Gar1 is a protein of the H/ACA ribonucleoprotein, the complex that converts uridine to pseudouridine in RNA. The target here was Gar1 from Ignisphaera, possibly a single domain of it, with the sequence: MVWQYCFCGVTSLTTKPLGSVIHVTKSNYVIVKLSESHELPHVGVEVVNANNEVIGKVIDIIGPTAQPFAVIKPLKHTVTSLLKPTSFLFYRIPRKSGKKGRRHEL

Design began from a 71-residue minibinder: GLNVLPVPEPSFRKDLPDILEFFFRIVKEQILKTRPDRVRILFRRFSGGKWRLVKEKEYPASEFLRFINNQ

The predicted pose of the binder on its target:
């Protein structure tokens, strides 16, 4: 049986830690203290909670370079009412490996 | 020492003062904590799939603190 192969390629998403919610502004933007990472999330990346539920998208990165913060635009106002200080969020990026063995083998 | 601080791109967004208020608060806290001589503000914009440095300005920390406190 040589037909088994993994379809976790070009359409899969890589989930990375973003950080902890520390503030929601009066205009309903979510401020996240970024975790220790050498990579800044891209503008437009999708932000999810631990249950893989979508929160919104990153629109900006602000603050000290040693401790950056992400500004998140929520999908809708009701999303922010469920966030508490210290809620930990994640972001999703498409995996661009491209060269997945999608070929059906023999 | 020297601190490097990205700032949101100026825009016509009505919520910019709200975000700036938070930004100034964290900058003030960082200055008081680390006691740098100077503060360097980086203006970054996201374009072409990456963050790009658009402008950079440097101020004495005491001058920047006075600016923040007068806001």

The site on the target centred on a strand running from Ile59 to Ile62 and the loop that followed it, Gly63 to Thr65. Neighbouring strands contributed the largely hydrophobic Ile22, Tyr29, Ile31, Phe69 and Val71. The polar Thr25, Lys26 and Ser27 formed one margin, and the loop from Leu40 to Val43 another.

The starting binder laid its first strand along the target's Ile62 to Thr65, its helix over the hydrophobic face, and its Phe46 and Trp51 against the Leu40 loop. At each step a script introduced mutations into the best design so far, termed the parent. Every structure and binding effect described here was computed, and none was measured.

For E9Q/R13L, the first step, the predicted outcome was a gain of affinity. The binder's Arg13, in the loop before the helix, had formed a salt bridge with the target's Asp60, whereas Leu13 packed on Ile59. Gln9 only grazed Asp60. Burying a nonpolar surface may have been worth more than the ion pair, although the mutations were not separated. This variant became the parent.

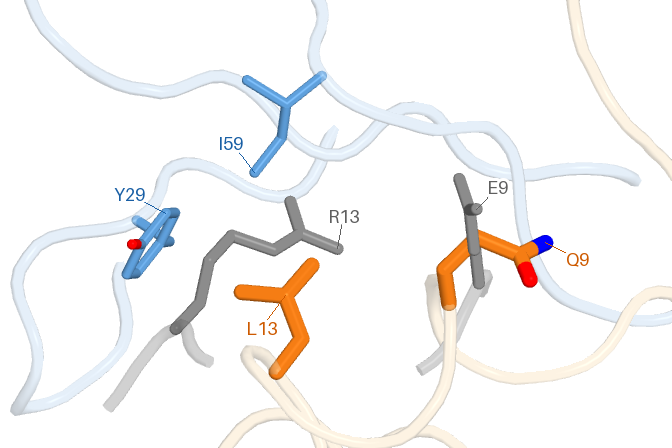
R13L and E9Q near the target's Tyr29 and Ile59, with the old binder laid onto the new pose, old side chains in gray, new ones in orange and target residues in blue. Dashes in these pictures mark polar contacts in a single prediction; only those that persist from model to model count as bonds in the text.

Carrying N3Q/R44Y, the binder was expected to bind more weakly than the parent. Its Asn3 had packed on the target's Thr65 and shared a backbone hydrogen bond with it. Gln3 made no lasting contact, and the binder's Val4 took over those interactions. On the second strand, Tyr44 lost the slight contact of Arg44 with the target's Leu40.

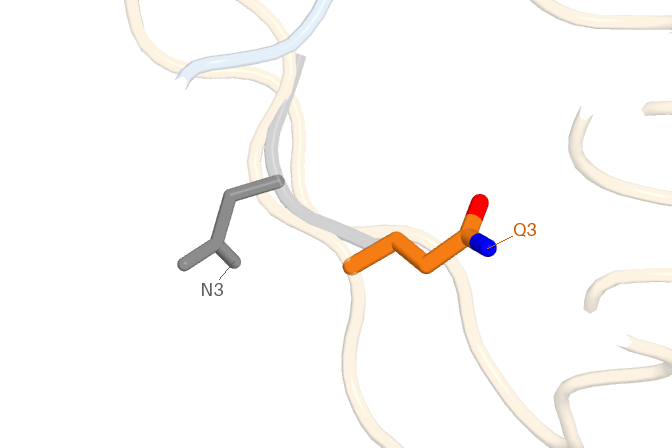
N3Q, with the old binder laid onto the new pose and no target residue near enough to draw.

The modelled interface of F22Y/F23L was likely worse than the parent's, and the variant could not be placed with confidence. In the binder's helix, Phe22 had rested on the target's Ile22, Ile31 and Phe69, and Phe23 on Gly63. A hydroxyl could be costly among those nonpolar groups, and leucine may cover a glycine less well than a flat ring does.

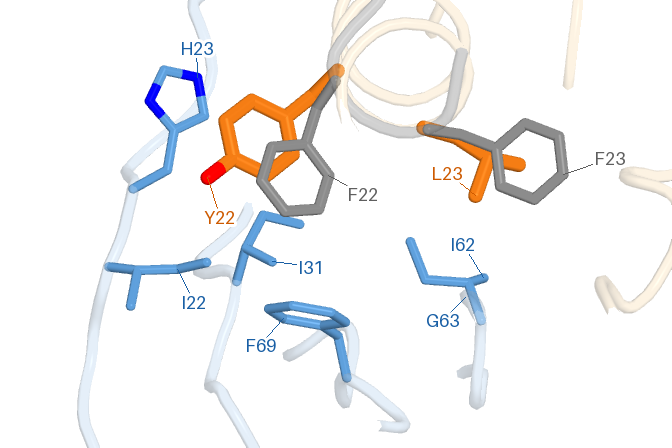
F22Y and F23L with the target's Ile22, His23, Ile31, Ile62, Gly63 and Phe69.

For D18P/W51Y, the prediction was a loss of affinity, with no reliable bound structure. The binder's Asp18 had hydrogen-bonded to the target's Thr25, Lys26 and Ser27, which a proline side chain cannot do. Trp51, on the binder's third strand, had covered the target's Leu40, Val43, Asp60 and Ile61 and hydrogen-bonded to the backbone of Pro41, a combination tyrosine would probably struggle to reproduce.

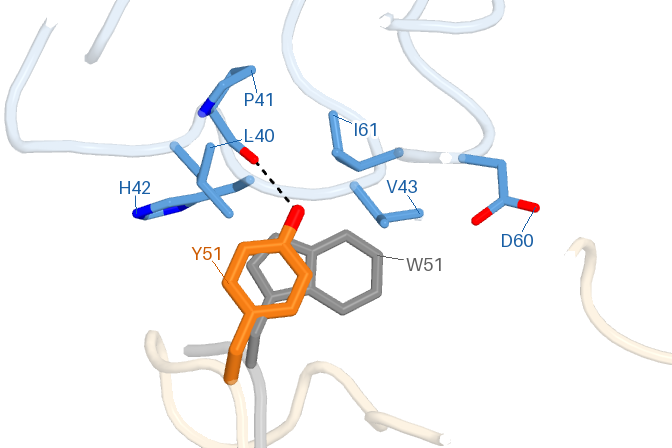
W51Y beside the target's Leu40 to Val43, Asp60 and Ile61.

With L5F/R44Q, the binder was predicted to bind about as well as the parent, which was retained. Its Phe5 kept the contacts of Leu5 with the target's Ile61, Ile62 and Thr65 and the backbone bond to Gly63, and also reached Leu40 and Pro68. Gln44 remained peripheral. The larger side chain was accommodated without evident benefit.

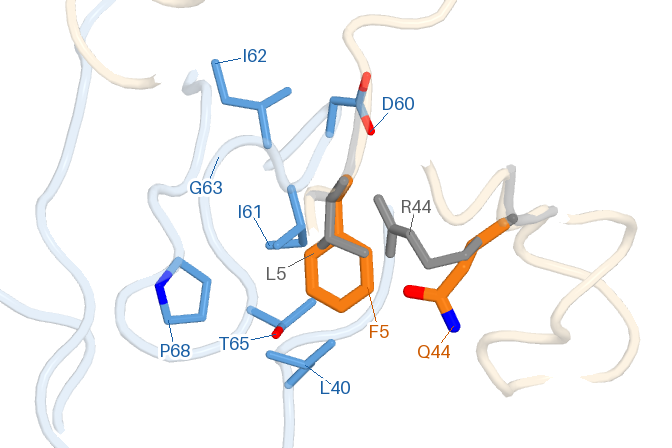
L5F and R44Q with the target's Leu40, Asp60 to Gly63, Thr65 and Pro68.

The computed interface of V7N/I26Y/W51M was far worse than the parent's, and its position on the target was uncertain. The binder's Val7 had only brushed the target's Ile62, but Ile26, in the helix, had packed on Pro64 and Phe69, where tyrosine may have been too bulky. Met51 lacked both the broad ring and the hydrogen-bond donor of tryptophan.

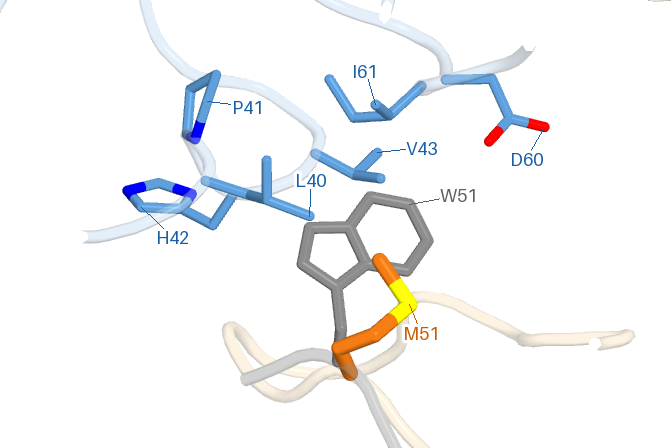
W51M, laid onto the parent's pose, with the target's Leu40 to Val43, Asp60 and Ile61.

For L13V/L42A, the predicted outcome was a large loss of affinity, and no dependable pose emerged. Both mutations shortened nonpolar side chains of the binder. Valine may not have reached the target's Ile59 as Leu13 had. Leu42 had scarcely met the target's Thr65, so any cost of alanine there may have lain in the binder's own packing.

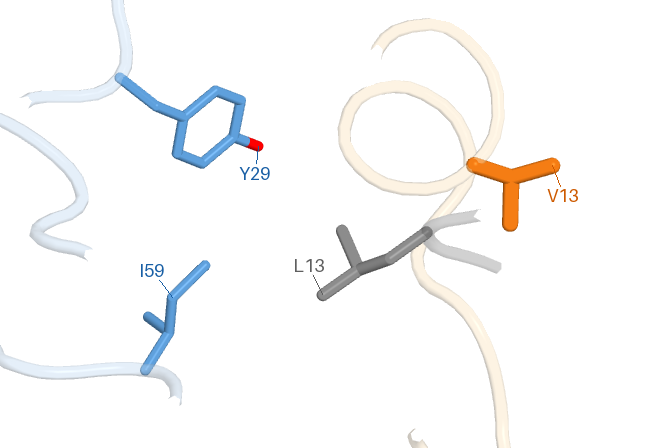
L13V near the target's Tyr29 and Ile59.

Carrying L2R/L5M/R44H, the binder was expected to be weaker than the parent, and its binding mode was unresolved. Of the binder residues replaced, only Leu5 had been closely engaged, against the target's Ile61, Ile62 and Thr65. Phenylalanine had been tolerated there, so these contacts offered no clear reason for methionine to be at fault.

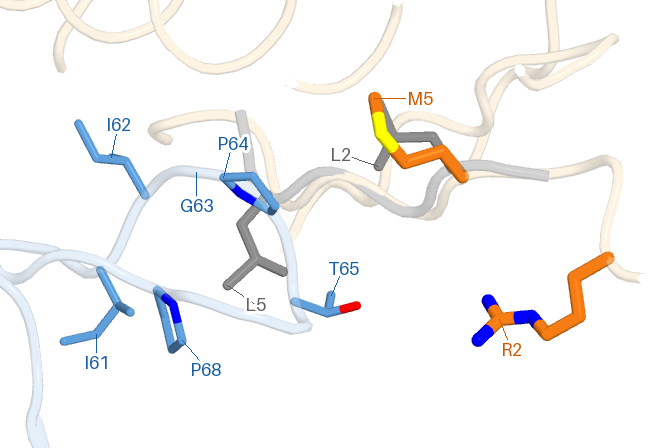
L5M and L2R, laid onto the parent's pose, with the target's Ile61 to Thr65 and Pro68.

The modelled interface of L2P/L42I was likely far worse than the parent's, again without a trustworthy pose. The binder's Leu2 and Leu42 had made only glancing contact with the target's Pro64 and Thr65, respectively, which did not explain so large an effect. Both substitutions of Leu42 had now accompanied large predicted losses, perhaps reflecting a structural role.

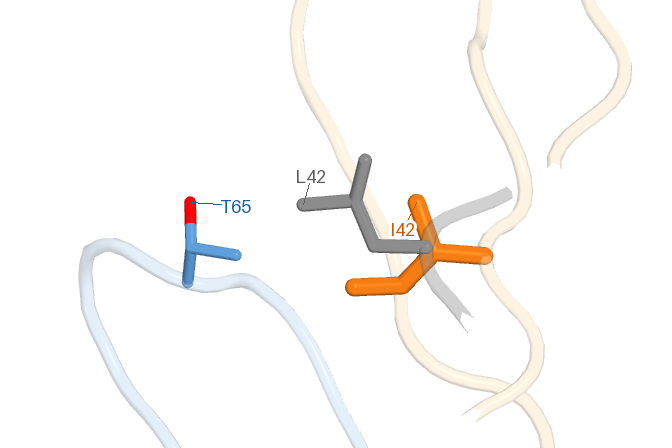
L42I near the target's Thr65.

For F12K/D18Q, the prediction was a large gain of affinity. Neither residue at binder position 12 made steady contact with the target. Gln18 kept the packing on the target's Thr25 and a hydrogen bond to the backbone of Lys26, but gave up the other bonds of Asp18. Meanwhile the binder's Leu13 gained contact with Tyr29, Lys14 with Ser27 and Asp15 with Thr25, while Ile19 left Tyr29. The benefit may have come from this resettling of the loop, or from removing an unengaged aromatic side chain. Both mutations were carried forward.

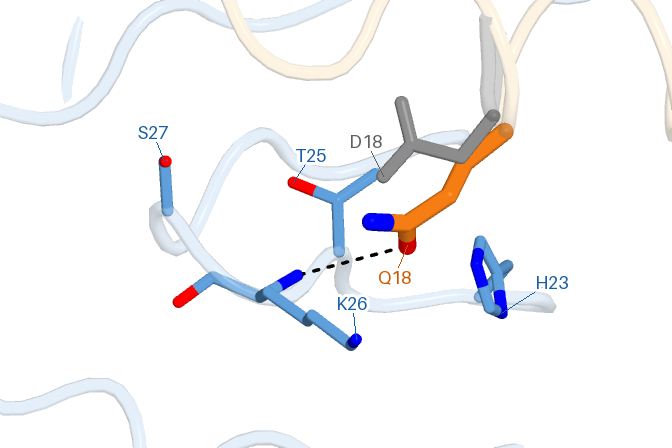
D18Q with the target's His23, Thr25, Lys26 and Ser27.

With P6E/Q18D, the binder was predicted to be much weaker than the parent. Its restored Asp18 recovered hydrogen bonds to the target's Thr25 and Ser27, and Glu6 took over from Asn3 the backbone bond with Thr65. A richer polar network thus did not ensure a better design, possibly because a carboxylate is costly to strip of water.

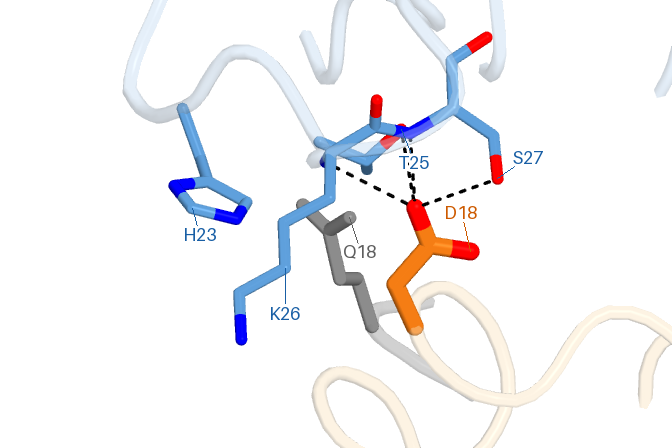
Q18D with the target's His23, Thr25, Lys26 and Ser27.

The computed interface of P6E/P8I/E56T was likely better than the parent's, and the pose shifted. The binder's Glu6 hydrogen-bonded to the target's Thr65 through both backbone and side chain. Ile8, replacing a proline that had rested on the target's Asp60, packed on Ile61, Ile62 and Thr65 and paired its backbone with Gly63. The binder's Val7 settled on Gly63 and Pro64, and Pro10 on Ile62, while Thr56 stayed clear of the target. Proline lacks a backbone NH, so replacing both prolines plausibly allowed the strand to pair in a new register. P6E had also featured in the preceding loss, suggesting that its value depended on context. This variant became the parent.

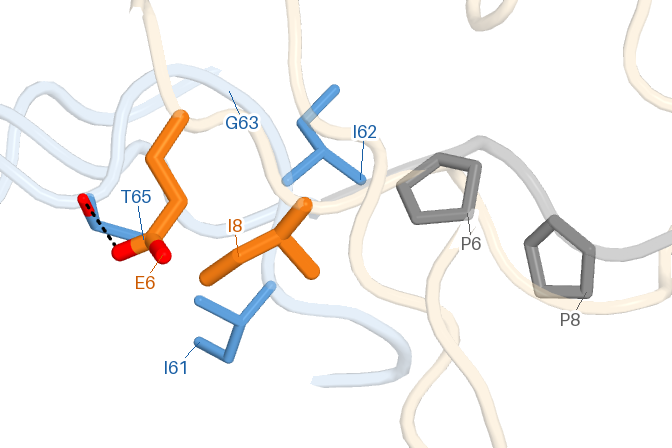
P8I and P6E with the target's Ile61, Ile62, Gly63 and Thr65, the old binder laid onto the new pose.

For E6Q/W51F, the predicted outcome was a large loss of affinity. The binder's Gln6 kept the backbone pairing with the target's Thr65 but lost the additional hydrogen bonds, and Val7 left Gly63 and Pro64. Phe51 lay on the target's Leu40 and Thr65, abandoning the Val43, Asp60 and Ile61 surface that tryptophan had covered. Both regions were therefore disturbed, and either could have been responsible.

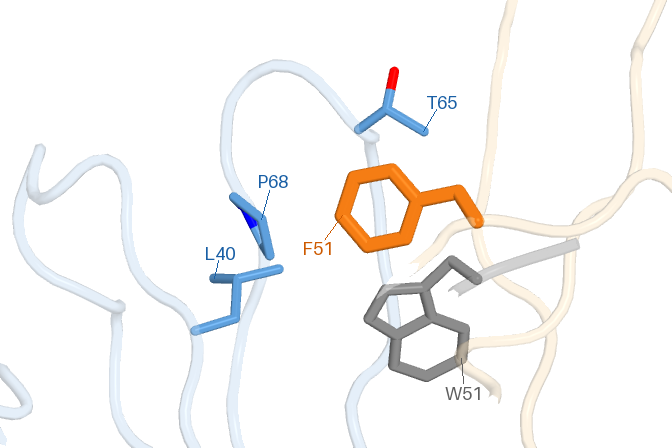
W51F with the target's Leu40, Thr65 and Pro68, the old binder laid onto the new pose.

Carrying F23Y/I26T, the binder was expected to bind far more weakly than the parent. Its Tyr23 still lay on the target's Gly63, but the smaller, polar Thr26 lost the packing of isoleucine on Pro64 and Phe69. The pose moved, and the binder's Glu6 lost bonds to Thr65. The vacated hydrophobic contact was the more evident explanation.

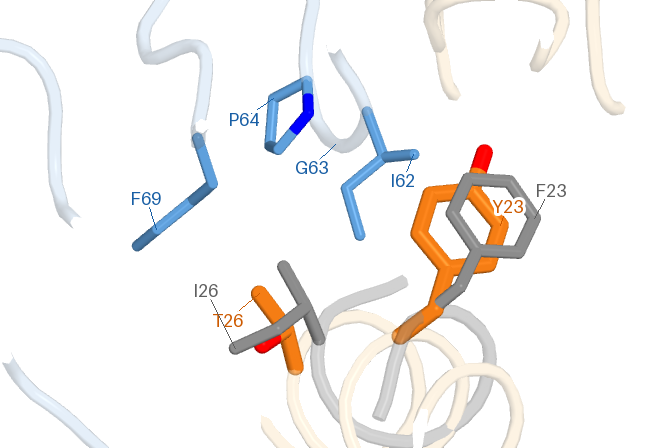
F23Y and I26T with the target's Ile62, Gly63, Pro64 and Phe69.

The modelled interface of S11F/L13K was about equal to that of the parent, which was kept. The binder's Phe11 preserved a backbone hydrogen bond to the target's Asp60 and exchanged the side-chain bond of serine for packing. Lys13 made no persistent contact, but Leu13 had itself only grazed the target's Ile59 in this parent, so there may have been little to lose.

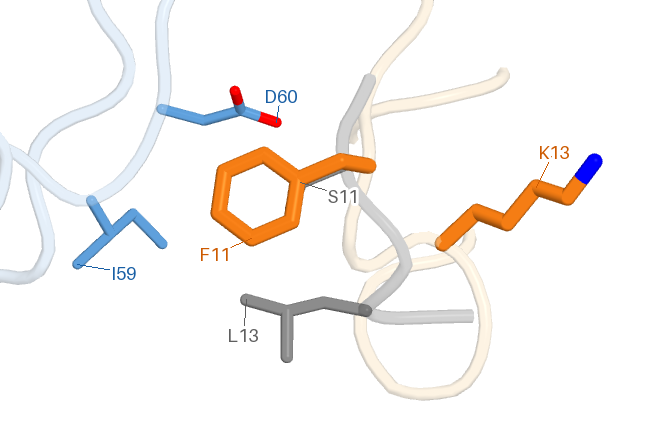
S11F and L13K with the target's Ile59 and Asp60.

For L13F/F23L, the prediction was a large loss of affinity. The binder's Phe13 packed on the target's Ile59, but Leu23 hardly reached Gly63, and the binder's Glu6, Val7 and Pro10 lost contacts along Ile62 to Thr65. This second loss involving F23L was consistent with a need for a ring over the glycine, although the mutation was never tested alone.

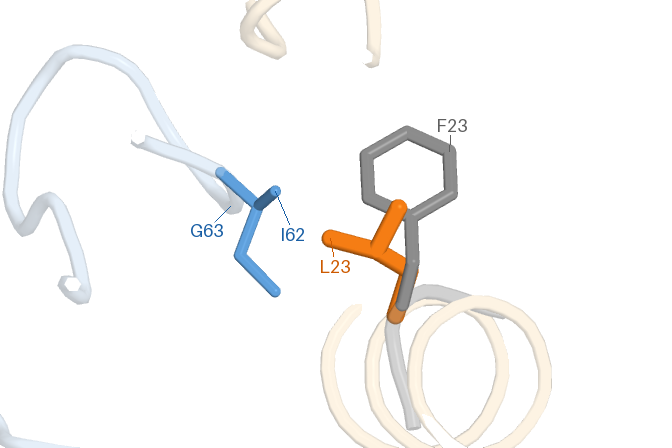
F23L with the target's Ile62 and Gly63.

With L16D/R44L, the binder was predicted to be stronger than the parent. The mutated residues changed their contacts little: Asp16 lay on the target's Tyr29 as leucine had, and Leu44 remained at the fringe of Leu40. However, the binder's Leu13 now packed on Tyr29 and Asp60 and hydrogen-bonded to Asp60 through its backbone, while Gln18 lost a bond to Ser27. The gain may thus have been indirect, arising from a better-seated loop. Both mutations were retained.

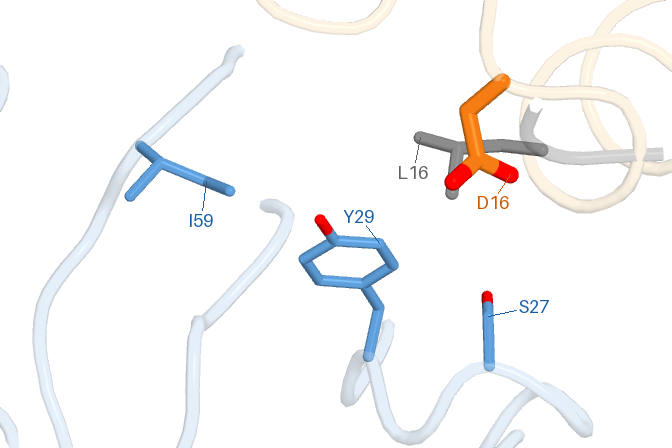
L16D with the target's Ser27, Tyr29 and Ile59.

The computed interface of L13R/F46E was likely far worse than the parent's, and no convincing pose was found. The binder's Leu13 had by now been seated among the target's Tyr29, Ile59, Asp60 and Val71, and Phe46 had packed on His42 and Val43. Each mutation put a charge in place of a nonpolar contact, which any renewed salt bridge to Asp60 would presumably not have repaid.

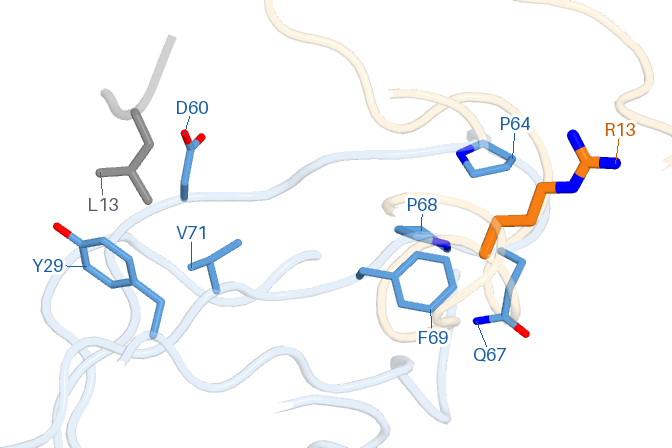
L13R, laid onto the parent's pose, with target residues including Tyr29, Asp60, Phe69 and Val71.

The best design overall was therefore the one produced by L16D/R44L, differing from the start by P6E/P8I/E9Q/F12K/R13L/L16D/D18Q/R44L/E56T. It was predicted to bind far better than the starting design, through a confidently modelled interface. Its sequence was: GLNVLEVIQPSKLKDDPQILEFFFRIVKEQILKTRPDRVRILFLRFSGGKWRLVKTKEYPASEFLRFINNQ

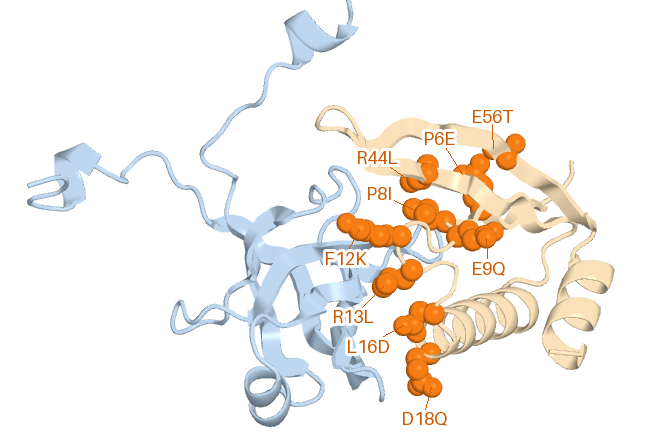
The final complex, with the target in pale blue, the binder in pale orange and side chains that differ from the start as orange spheres.

Taken together, the predictions favored a binder strand able to pair with the target's Gly63 and Thr65, with glutamate at position 6 and isoleucine at position 8 in place of prolines. In the following loop they favored backbone hydrogen bonds to the target's Asp60, and leucine at position 13 against Tyr29, Ile59 and Val71. On the helix, the preferred residues were a neutral glutamine at position 18 beside the target's Thr25 to Ser27, Phe22 on the Ile22, Ile31 and Phe69 patch, Phe23 over Gly63, and Ile26 against Pro64 and Phe69. The binder's Phe46 and Trp51 completed the interface at the target's Leu40 to Val43 loop, and every variant lacking that tryptophan was predicted to be weaker.

The predictions argued against shrinking these hydrophobic side chains or making them polar, against replacing the binder's Leu42, and against valuing extra hydrogen bonds or salt bridges for their own sake. Because the mutations were always made in combination, these preferences remained inferences about the individual positions.